Substitutions in a minibinder against a Xenorhabdus DUF5710 domain-containing protein

The target is a DUF5710 domain-containing protein from Xenorhabdus: KHMLRIDLNVPDDEYEQARKLGARWDAAAQIWYIDNSVDPTPFMNWLPFYNVHAEYWYLAQTQASCPHCHKHTTVTAFMLPAGHQLLEADNGDEPGTEVDYTEQDSPAFLFYIADIPSLVRNVLPGFHHRLRKAVSQRLRRQHWINHCEHCDVQQDDTELFAEVGGAFFSCVQRASGSYSAASYRSAVCGVL

The starting binder is: MRWRIEPEEGFGQLPKEPFDKFTWTDSEGRTYRVNVFLFNVRARSGDEEREAYLYLLVMFDEDDNLHRRAYVYFRDGKTPEELFRELLEKLNR

Predicted complex (target, then binder):
């Protein structure tokens, strides 16, 4: 059974405080973490900041036609069920209004994923895919991007998720990812 | 109308040094230290997109235990402490 965990961004000079509060050190990953049985409140200063939270996620795979080599390649996407939360400003459109997470009533695909927790990343090698972090040619920023299994050319997320004929084109909201039913909370950093 | 917060470079990565710091004293006289972190973000509502700044405020009590963590938009003409006071009033409602 997988133990879920939450990565912590602990500065070097705060390691003793993290240990005193009950955080654990993963020497292989070189990162502090807490598991899902630990109250996260004392550790909130070290939690990664994500714009998307979800209790669990689904991994979707299908075939796309590569725009470069024209062969079919496997592409992978993360889908969040209804109940996931997105960081939003309230009804005021003025800077300085309250910002909070709002629960969504429909599922969504994640695209242009900027960051995902290390434990979530660790399950990806168990699936056939060419999804990896790279500098996006379209956005000129680092994202997790599908690559063609034949020619290794990037499979752009706008084409996959937002354009008619894309492998993951859908009427549902595009947002943030689920991996397995074992996750309590998955938080990612991406565009919706 | 709601605006979705979208990441920009550096989003979700807390810098080693906070953007600002202040102290806050509650109605019972307890003193808290607040660290402020500033992020550049994009805010989207439909087809409309704006560049914006988001404060993350992390508050520690006198024993250096985490007391509260909160998010608020930057507002020109207001200090992080002023925005924090407004936010605390909303959270205690």
């Amino acid at each position: 059974k997988h133990m879920l965990r939450i990565d912590l961004n602990v500065p070097d000079d705060e390691y003793e405080q993290a240990r005193k509060l009950g955080a654990r050190w993963d020497a292989a990953a070189q990162i502090w973490y807490i598991d899902n049985s630990v109250d996260p409140t004392p550790f909130m200063n070290w939690l990664p900041f994500y714009n998307v939270h979800a209790e669990y996620w689904y991994l979707a795979q299908t075939q796309a036609s590569c725009p470069h080599c024209h062969k079919h390649t496997t592409v992978t996407a993360f889908m969040l069920p209804a109940g996931h939360q997105l960081l939003e400003a309230d009804n005021g459109d003025e800077p300085g209004t309250e910002v909070d997470y709002t629960e969504q009533d429909s599922p969504a695909f994640l695209f242009y994923i900027a960051d995902i927790p290390s434990l979530v990343r660790n399950v990806l090698p168990g699936f056939h895919h060419r999804l990896r972090k790279a500098v996006s040619q379209r956005l000129r920023r680092q994202h997790w991007i599908n690559h063609c299994e034949h020619c290794d050319v990037q499979q752009d997320d706008t084409e996959l998720f937002a354009e008619v004929g894309g492998a993951f084109f859908s009427c549902v909201q595009r947002a943030s990812g689920s991996y397995s039913a074992a996750s309590y909370r998955s938080a990612v950093c991406g565009v919706l | 109308m709601r605006w979705r917060i979208e990441p920009e470079e550096g989003f979700g990565q807390l810098p080693k040094e906070p953007f600002d710091k202040f102290t806050w004293t509650d109605s019972e006289g307890r003193t808290y230290r607040v660290n402020v972190f500033l992020f550049n973000v994009r805010a989207r509502s439909g087809d409309e997109e704006r560049e914006a700044y988001l404060y993350l405020l992390v508050m520690f009590d006198e024993d250096d235990n985490l007391h509260r963590r909160a998010y608020v938009y930057f507002r020109d003409g207001k200090t992080p402490e002023e925005l924090f006071r407004e936010l605390l009033e909303k959270l205690n409602r």

All structures and binding effects here are computed estimates that experiments would have to confirm.

1. Problem: Binder Ile5 lies against target Leu87 and makes backbone hydrogen bonds to Leu87 and Asn51. How does Ile5→Arg compare with the parent, meaning the best design so far? Solution: It is strongly disfavored by the calculation. No reliable binding arrangement emerges, perhaps because a long, charged side chain fits poorly where the strands pair.

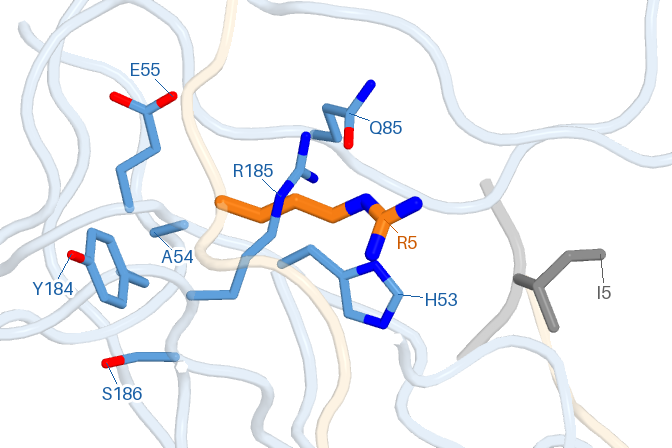
Ile5→Arg overlaid on the parent's pose near target His53, Glu55 and Gln85, with the old side chain gray, the new orange and target residues blue. Here and below, any dashes link polar atoms that lie close in one sampled model; the description keeps to bonds found in a majority of the models.

2. Problem: Binder Pro7, in the first strand, grazes target Asn51. What does Pro7→Ser do? Solution: It is predicted to diminish binding. Serine only brushes target Asn51 and Ala114, and binder Arg4 loses its hydrogen bond to target Gln173. Proline's rigidity may help position the strand.

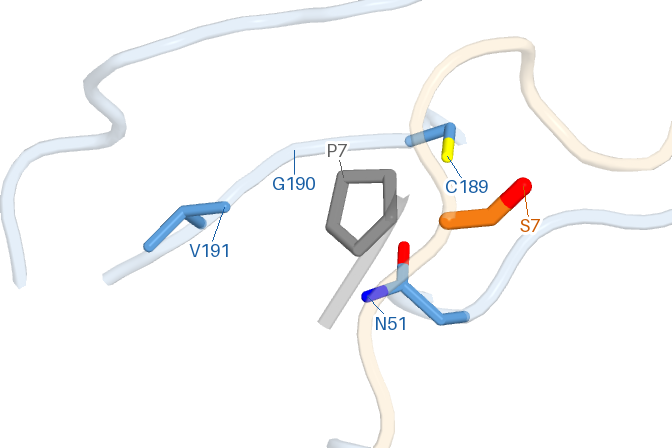
Pro7→Ser with target Asn51, Cys189 and Val191.

3. Problem: Binder Leu54, in the fourth strand, rests on target Val99. Can Leu54→Ala serve there? Solution: The substitution is expected to reduce affinity sharply. Alanine makes no lasting contact, and binder Phe39 leaves target Phe49, suggesting that leucine's bulk supports this nonpolar patch.

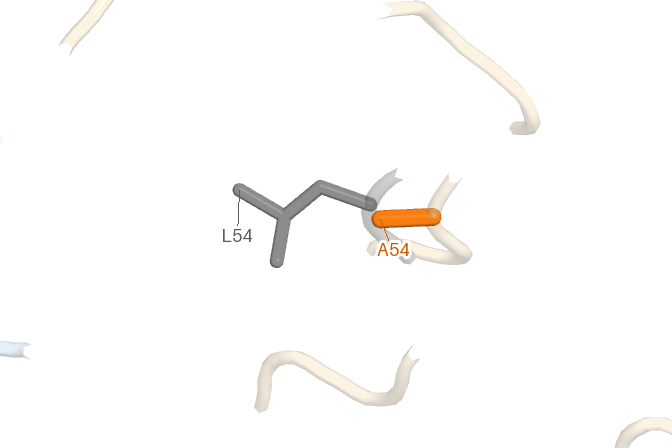
Leu54→Ala, with the parent overlaid on the new pose.

4. Problem: Binder loop residue Gly12 skims target Asn9, Pro48 and Phe49, while binder Val58 has no stable target contact. What follows from Gly12→Ile + Val58→Asn? Solution: The calculation disfavors the pair. Ile12 meets Phe49 and bonds to Asn9 through its backbone, Asn58 brushes target Met44 and Asn45, and binder Phe11 loses Phe49. Either substitution could be responsible.

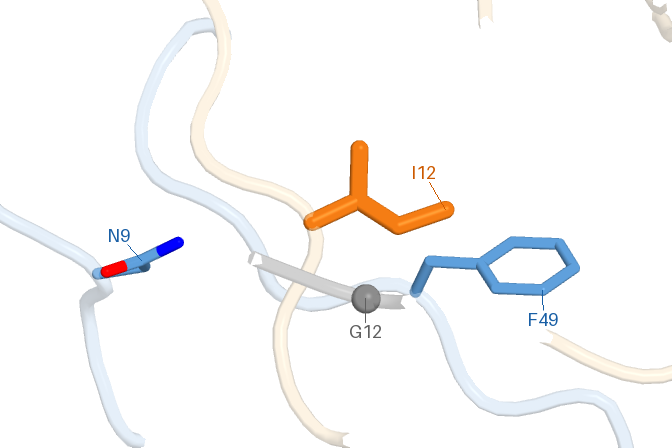
Gly12→Ile with target Asn9 and Phe49.

5. Problem: Binder Tyr73, in the fifth strand, contacts target Ala89 and Val99. Does Tyr73→Ser matter? Solution: Predicted binding hardly changes, and the parent stays. Serine hydrogen-bonds to the backbone of target Gly96 and touches Thr97, which may offset losing the ring.

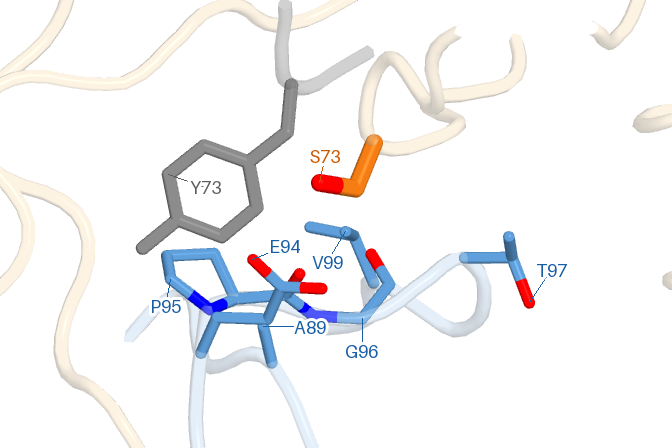
Tyr73→Ser with target Ala89, Gly96, Thr97 and Val99.

6. Problem: Binder loop residue Phe11 nestles against target Phe49, Tyr50 and Asn51. How does Phe11→Ile fare? Solution: Affinity is expected to fall. The binder shifts, and isoleucine retains only Phe49, possibly because its branching near the backbone suits the site poorly.

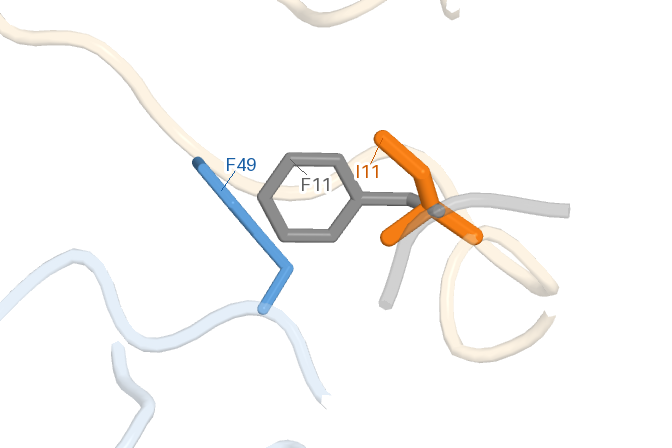
Phe11→Ile beside target Phe49, with the parent overlaid on the new pose.

7. Problem: Binder Asp64, in the fifth strand, has no consistent target partner. What does Asp64→Leu bring? Solution: It is predicted to boost binding and is carried forward. Leucine reaches target Asn36 and Pro40, and binder Arg33 gains a salt bridge with target Asp39. Added packing and the removal of negative charge near Asp39 may both help.

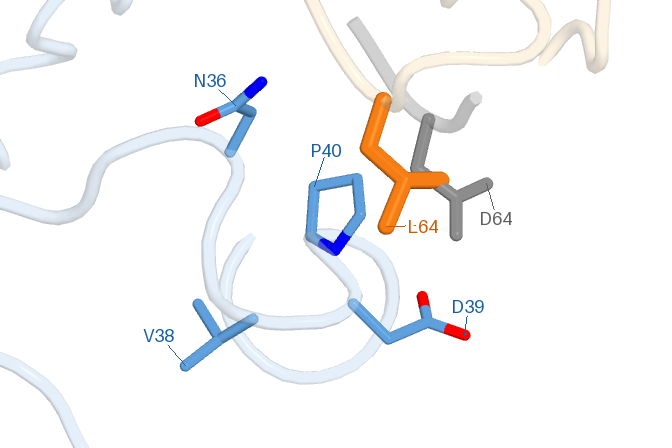
Asp64→Leu near target Asn36, Asp39 and Pro40, with the previous binder overlaid on the new pose.

8. Problem: Binder loop residue Gln13 hydrogen-bonds to the backbone of target Asn45. What happens with Gln13→Thr? Solution: This step is favored by the calculation and gives the new parent. Threonine only lightly contacts target Asn9, Asn45, Trp46 and Leu47, while binder Leu14 gains target Met44. These contacts do not clearly explain the gain.

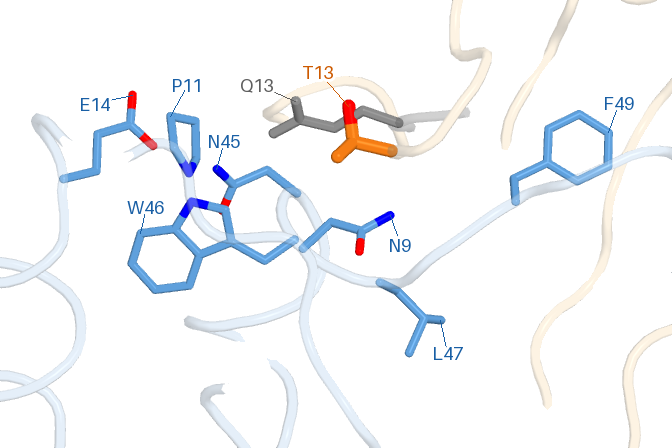
Gln13→Thr with target Asn9, Asn45, Trp46 and Leu47.

9. Problem: Binder Ile5 keeps its backbone bonds and now touches target Glu88 as well as Leu87. What is the effect of Ile5→Trp? Solution: It is predicted to diminish binding greatly. As with arginine, the binder cannot be placed with confidence, suggesting limited room here.

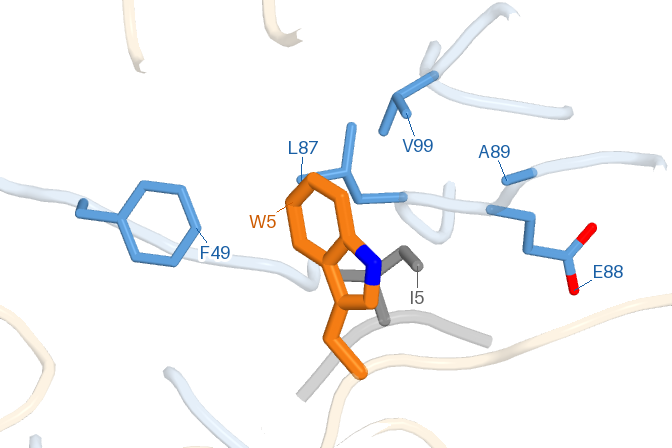
Ile5→Trp with target Phe49, Leu87, Glu88 and Val99.

10. Problem: Binder Phe60, in the fourth strand, sits against target Ile6, Pro40 and Met44. How does Phe60→Trp compare? Solution: The calculation strongly disfavors it. Tryptophan keeps only Pro40, and binder Asp63 and Leu64 lose target Asn36. The larger ring probably disrupts the local fit.

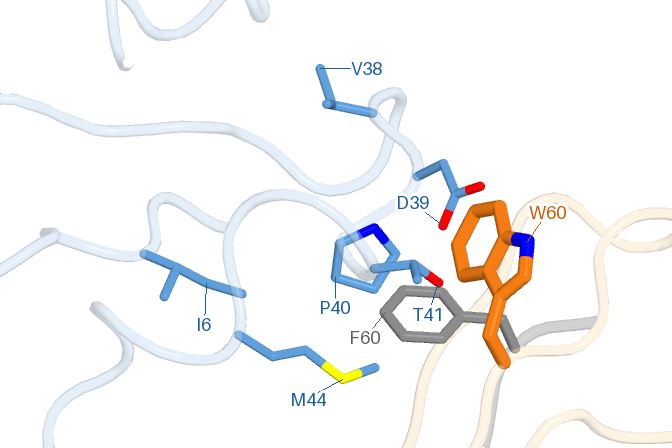
Phe60→Trp with target Ile6, Pro40 and Met44.

11. Problem: Binder Arg50 forms a salt bridge with target Asp93, and binder Leu54 touches target Val99. What comes of Arg50→Lys + Leu54→Met? Solution: Together they are expected to reduce affinity. Methionine spans target Phe49, Leu87 and Val99, while lysine merely grazes Gly92 and Asp93. The lost salt bridge may matter, but neither substitution is tested alone.

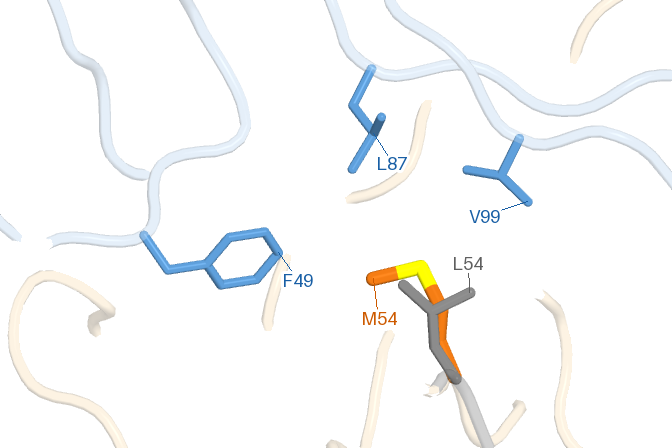
Leu54→Met with target Phe49, Leu87 and Val99.

12. Problem: Binder Phe60 contacts target Ile6, Pro40 and Met44, and binder Leu64 contacts Asn36 and Pro40. Where does Phe60→Val + Leu64→Lys lead? Solution: The pair is predicted to boost binding, and both enter the parent. Valine retains Pro40 and Met44, lysine lies against target Asp39, and binder Leu66 gains target Pro40 and Leu47. A smaller side chain may let the sheet settle, and lysine suits an acidic neighbor, but this step cannot separate their effects.

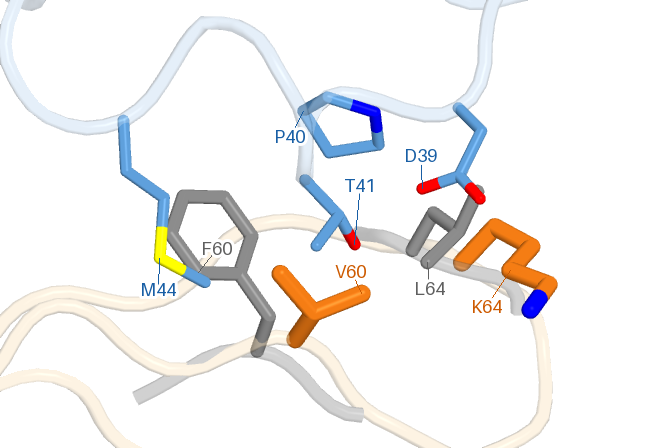
Phe60→Val + Leu64→Lys near target Asp39, Pro40 and Met44, with the previous binder overlaid on the new pose.

13. Problem: Binder Leu54 now leans on target Phe49. What does Leu54→Glu do? Solution: A large reduction in affinity is expected. Glutamate still reaches Phe49, but burying a charge among nonpolar residues is probably costly.

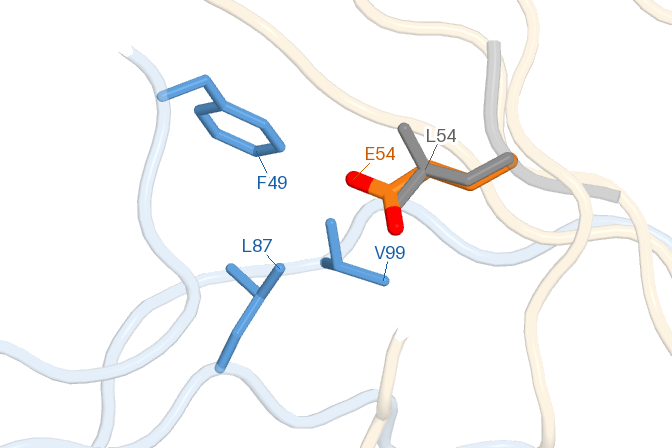
Leu54→Glu with target Phe49, Leu87 and Val99.

14. Problem: Binder Gly12 makes backbone hydrogen bonds with target Asn9 and Phe49, and binder Arg68 bonds to the backbone of target Pro48. How does Gly12→Asn + Arg68→Phe fare? Solution: The calculation shows no clear preference, so the parent stays. Asn12 bonds through its backbone to target Asn9 and Asp115, while Phe68 skims target Leu47. New contacts may balance lost ones.

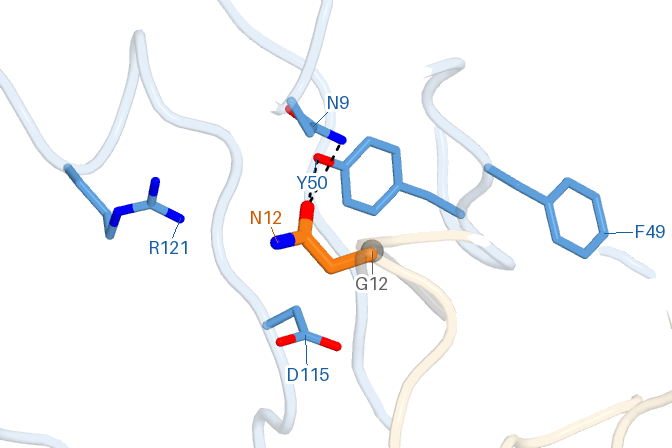
Gly12→Asn with target Asn9, Phe49 and Asp115.

15. Problem: Binder Phe11 touches target Phe49, Tyr50 and Asn51, with a backbone bond to Ser178. What about Phe11→Leu? Solution: Expected affinity is about the same, and phenylalanine is retained. Leucine loses the Ser178 bond but preserves the packing, unlike isoleucine in an earlier parent. Shape may matter more than aromaticity.

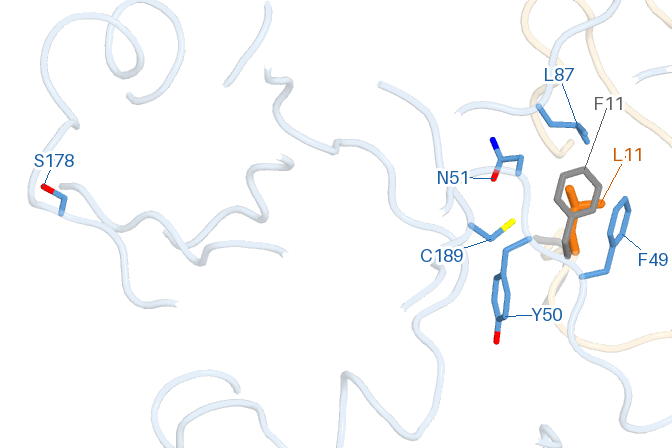
Phe11→Leu with target Phe49, Tyr50, Asn51 and Ser178.

16. Problem: Binder Trp3 pairs its backbone with target Ala89, and binder Arg69 brushes target Glu98. Does Trp3→Tyr + Arg69→Lys change binding? Solution: The prediction stays roughly level, and neither is kept. Tyrosine preserves the pairing and touches target Asn91, while lysine forms a salt bridge with Glu98. Competition from water may limit what these contacts add.

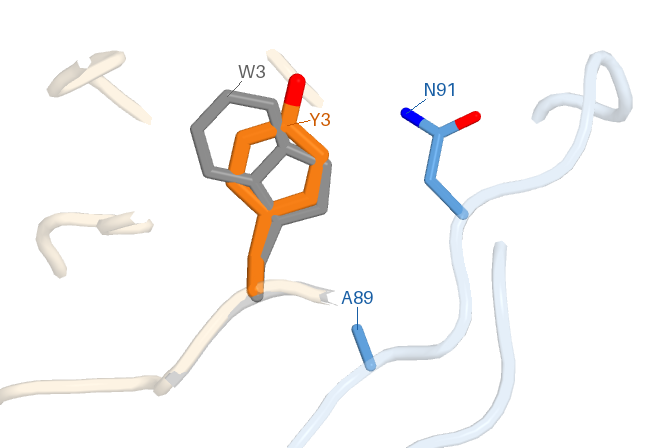
Trp3→Tyr with target Ala89 and Asn91.

17. Problem: Binder Trp3 pairs with target Ala89, and binder Lys64 rests against target Asp39. What results from Trp3→Tyr + Lys64→Leu? Solution: Computed binding is essentially unchanged, and the parent stands. Tyrosine again adds target Asn91, and leucine keeps the Asp39 contact, suggesting that position 64 does not require a positive charge.

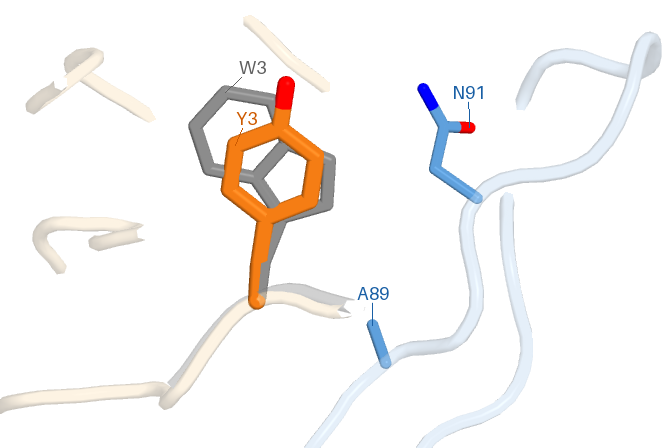
Trp3→Tyr beside target Ala89 and Asn91.

The best design comes from step 12 and carries Gln13→Thr + Phe60→Val + Asp64→Lys. It is strongly favored over the start by the calculation, with a confidently predicted interface.

Its sequence is: MRWRIEPEEGFGTLPKEPFDKFTWTDSEGRTYRVNVFLFNVRARSGDEEREAYLYLLVMVDEDKNLHRRAYVYFRDGKTPEELFRELLEKLNR

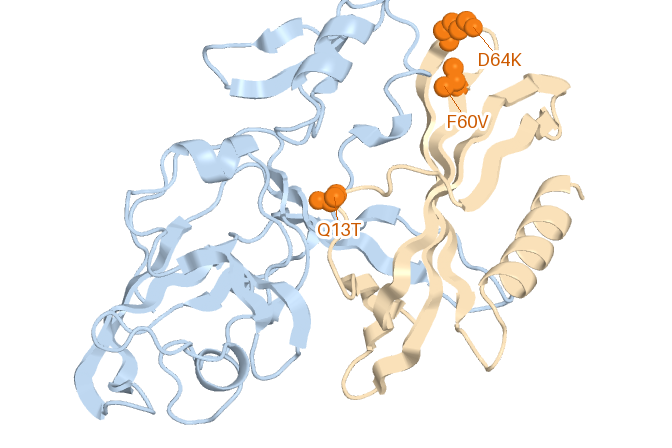
The final complex, with the target pale blue, the binder pale orange and side chains that differ from the start as orange spheres.

What does this target want from a binder? The predictions favor a first strand whose positions 3 and 5 pair with the backbone of target Ala89 and Leu87, with compact, nonpolar isoleucine at 5 and proline at 7. Around target Phe49, they favor leucine at binder position 54 and phenylalanine or leucine at 11, with threonine nearby at 13. Facing target Asp39, Pro40 and Met44, they favor valine at binder position 60 together with lysine or leucine at 64.

The predictions argue against arginine or tryptophan at binder position 5, isoleucine at 11, a very small or acidic residue at 54, tryptophan at 60 and aspartate at 64.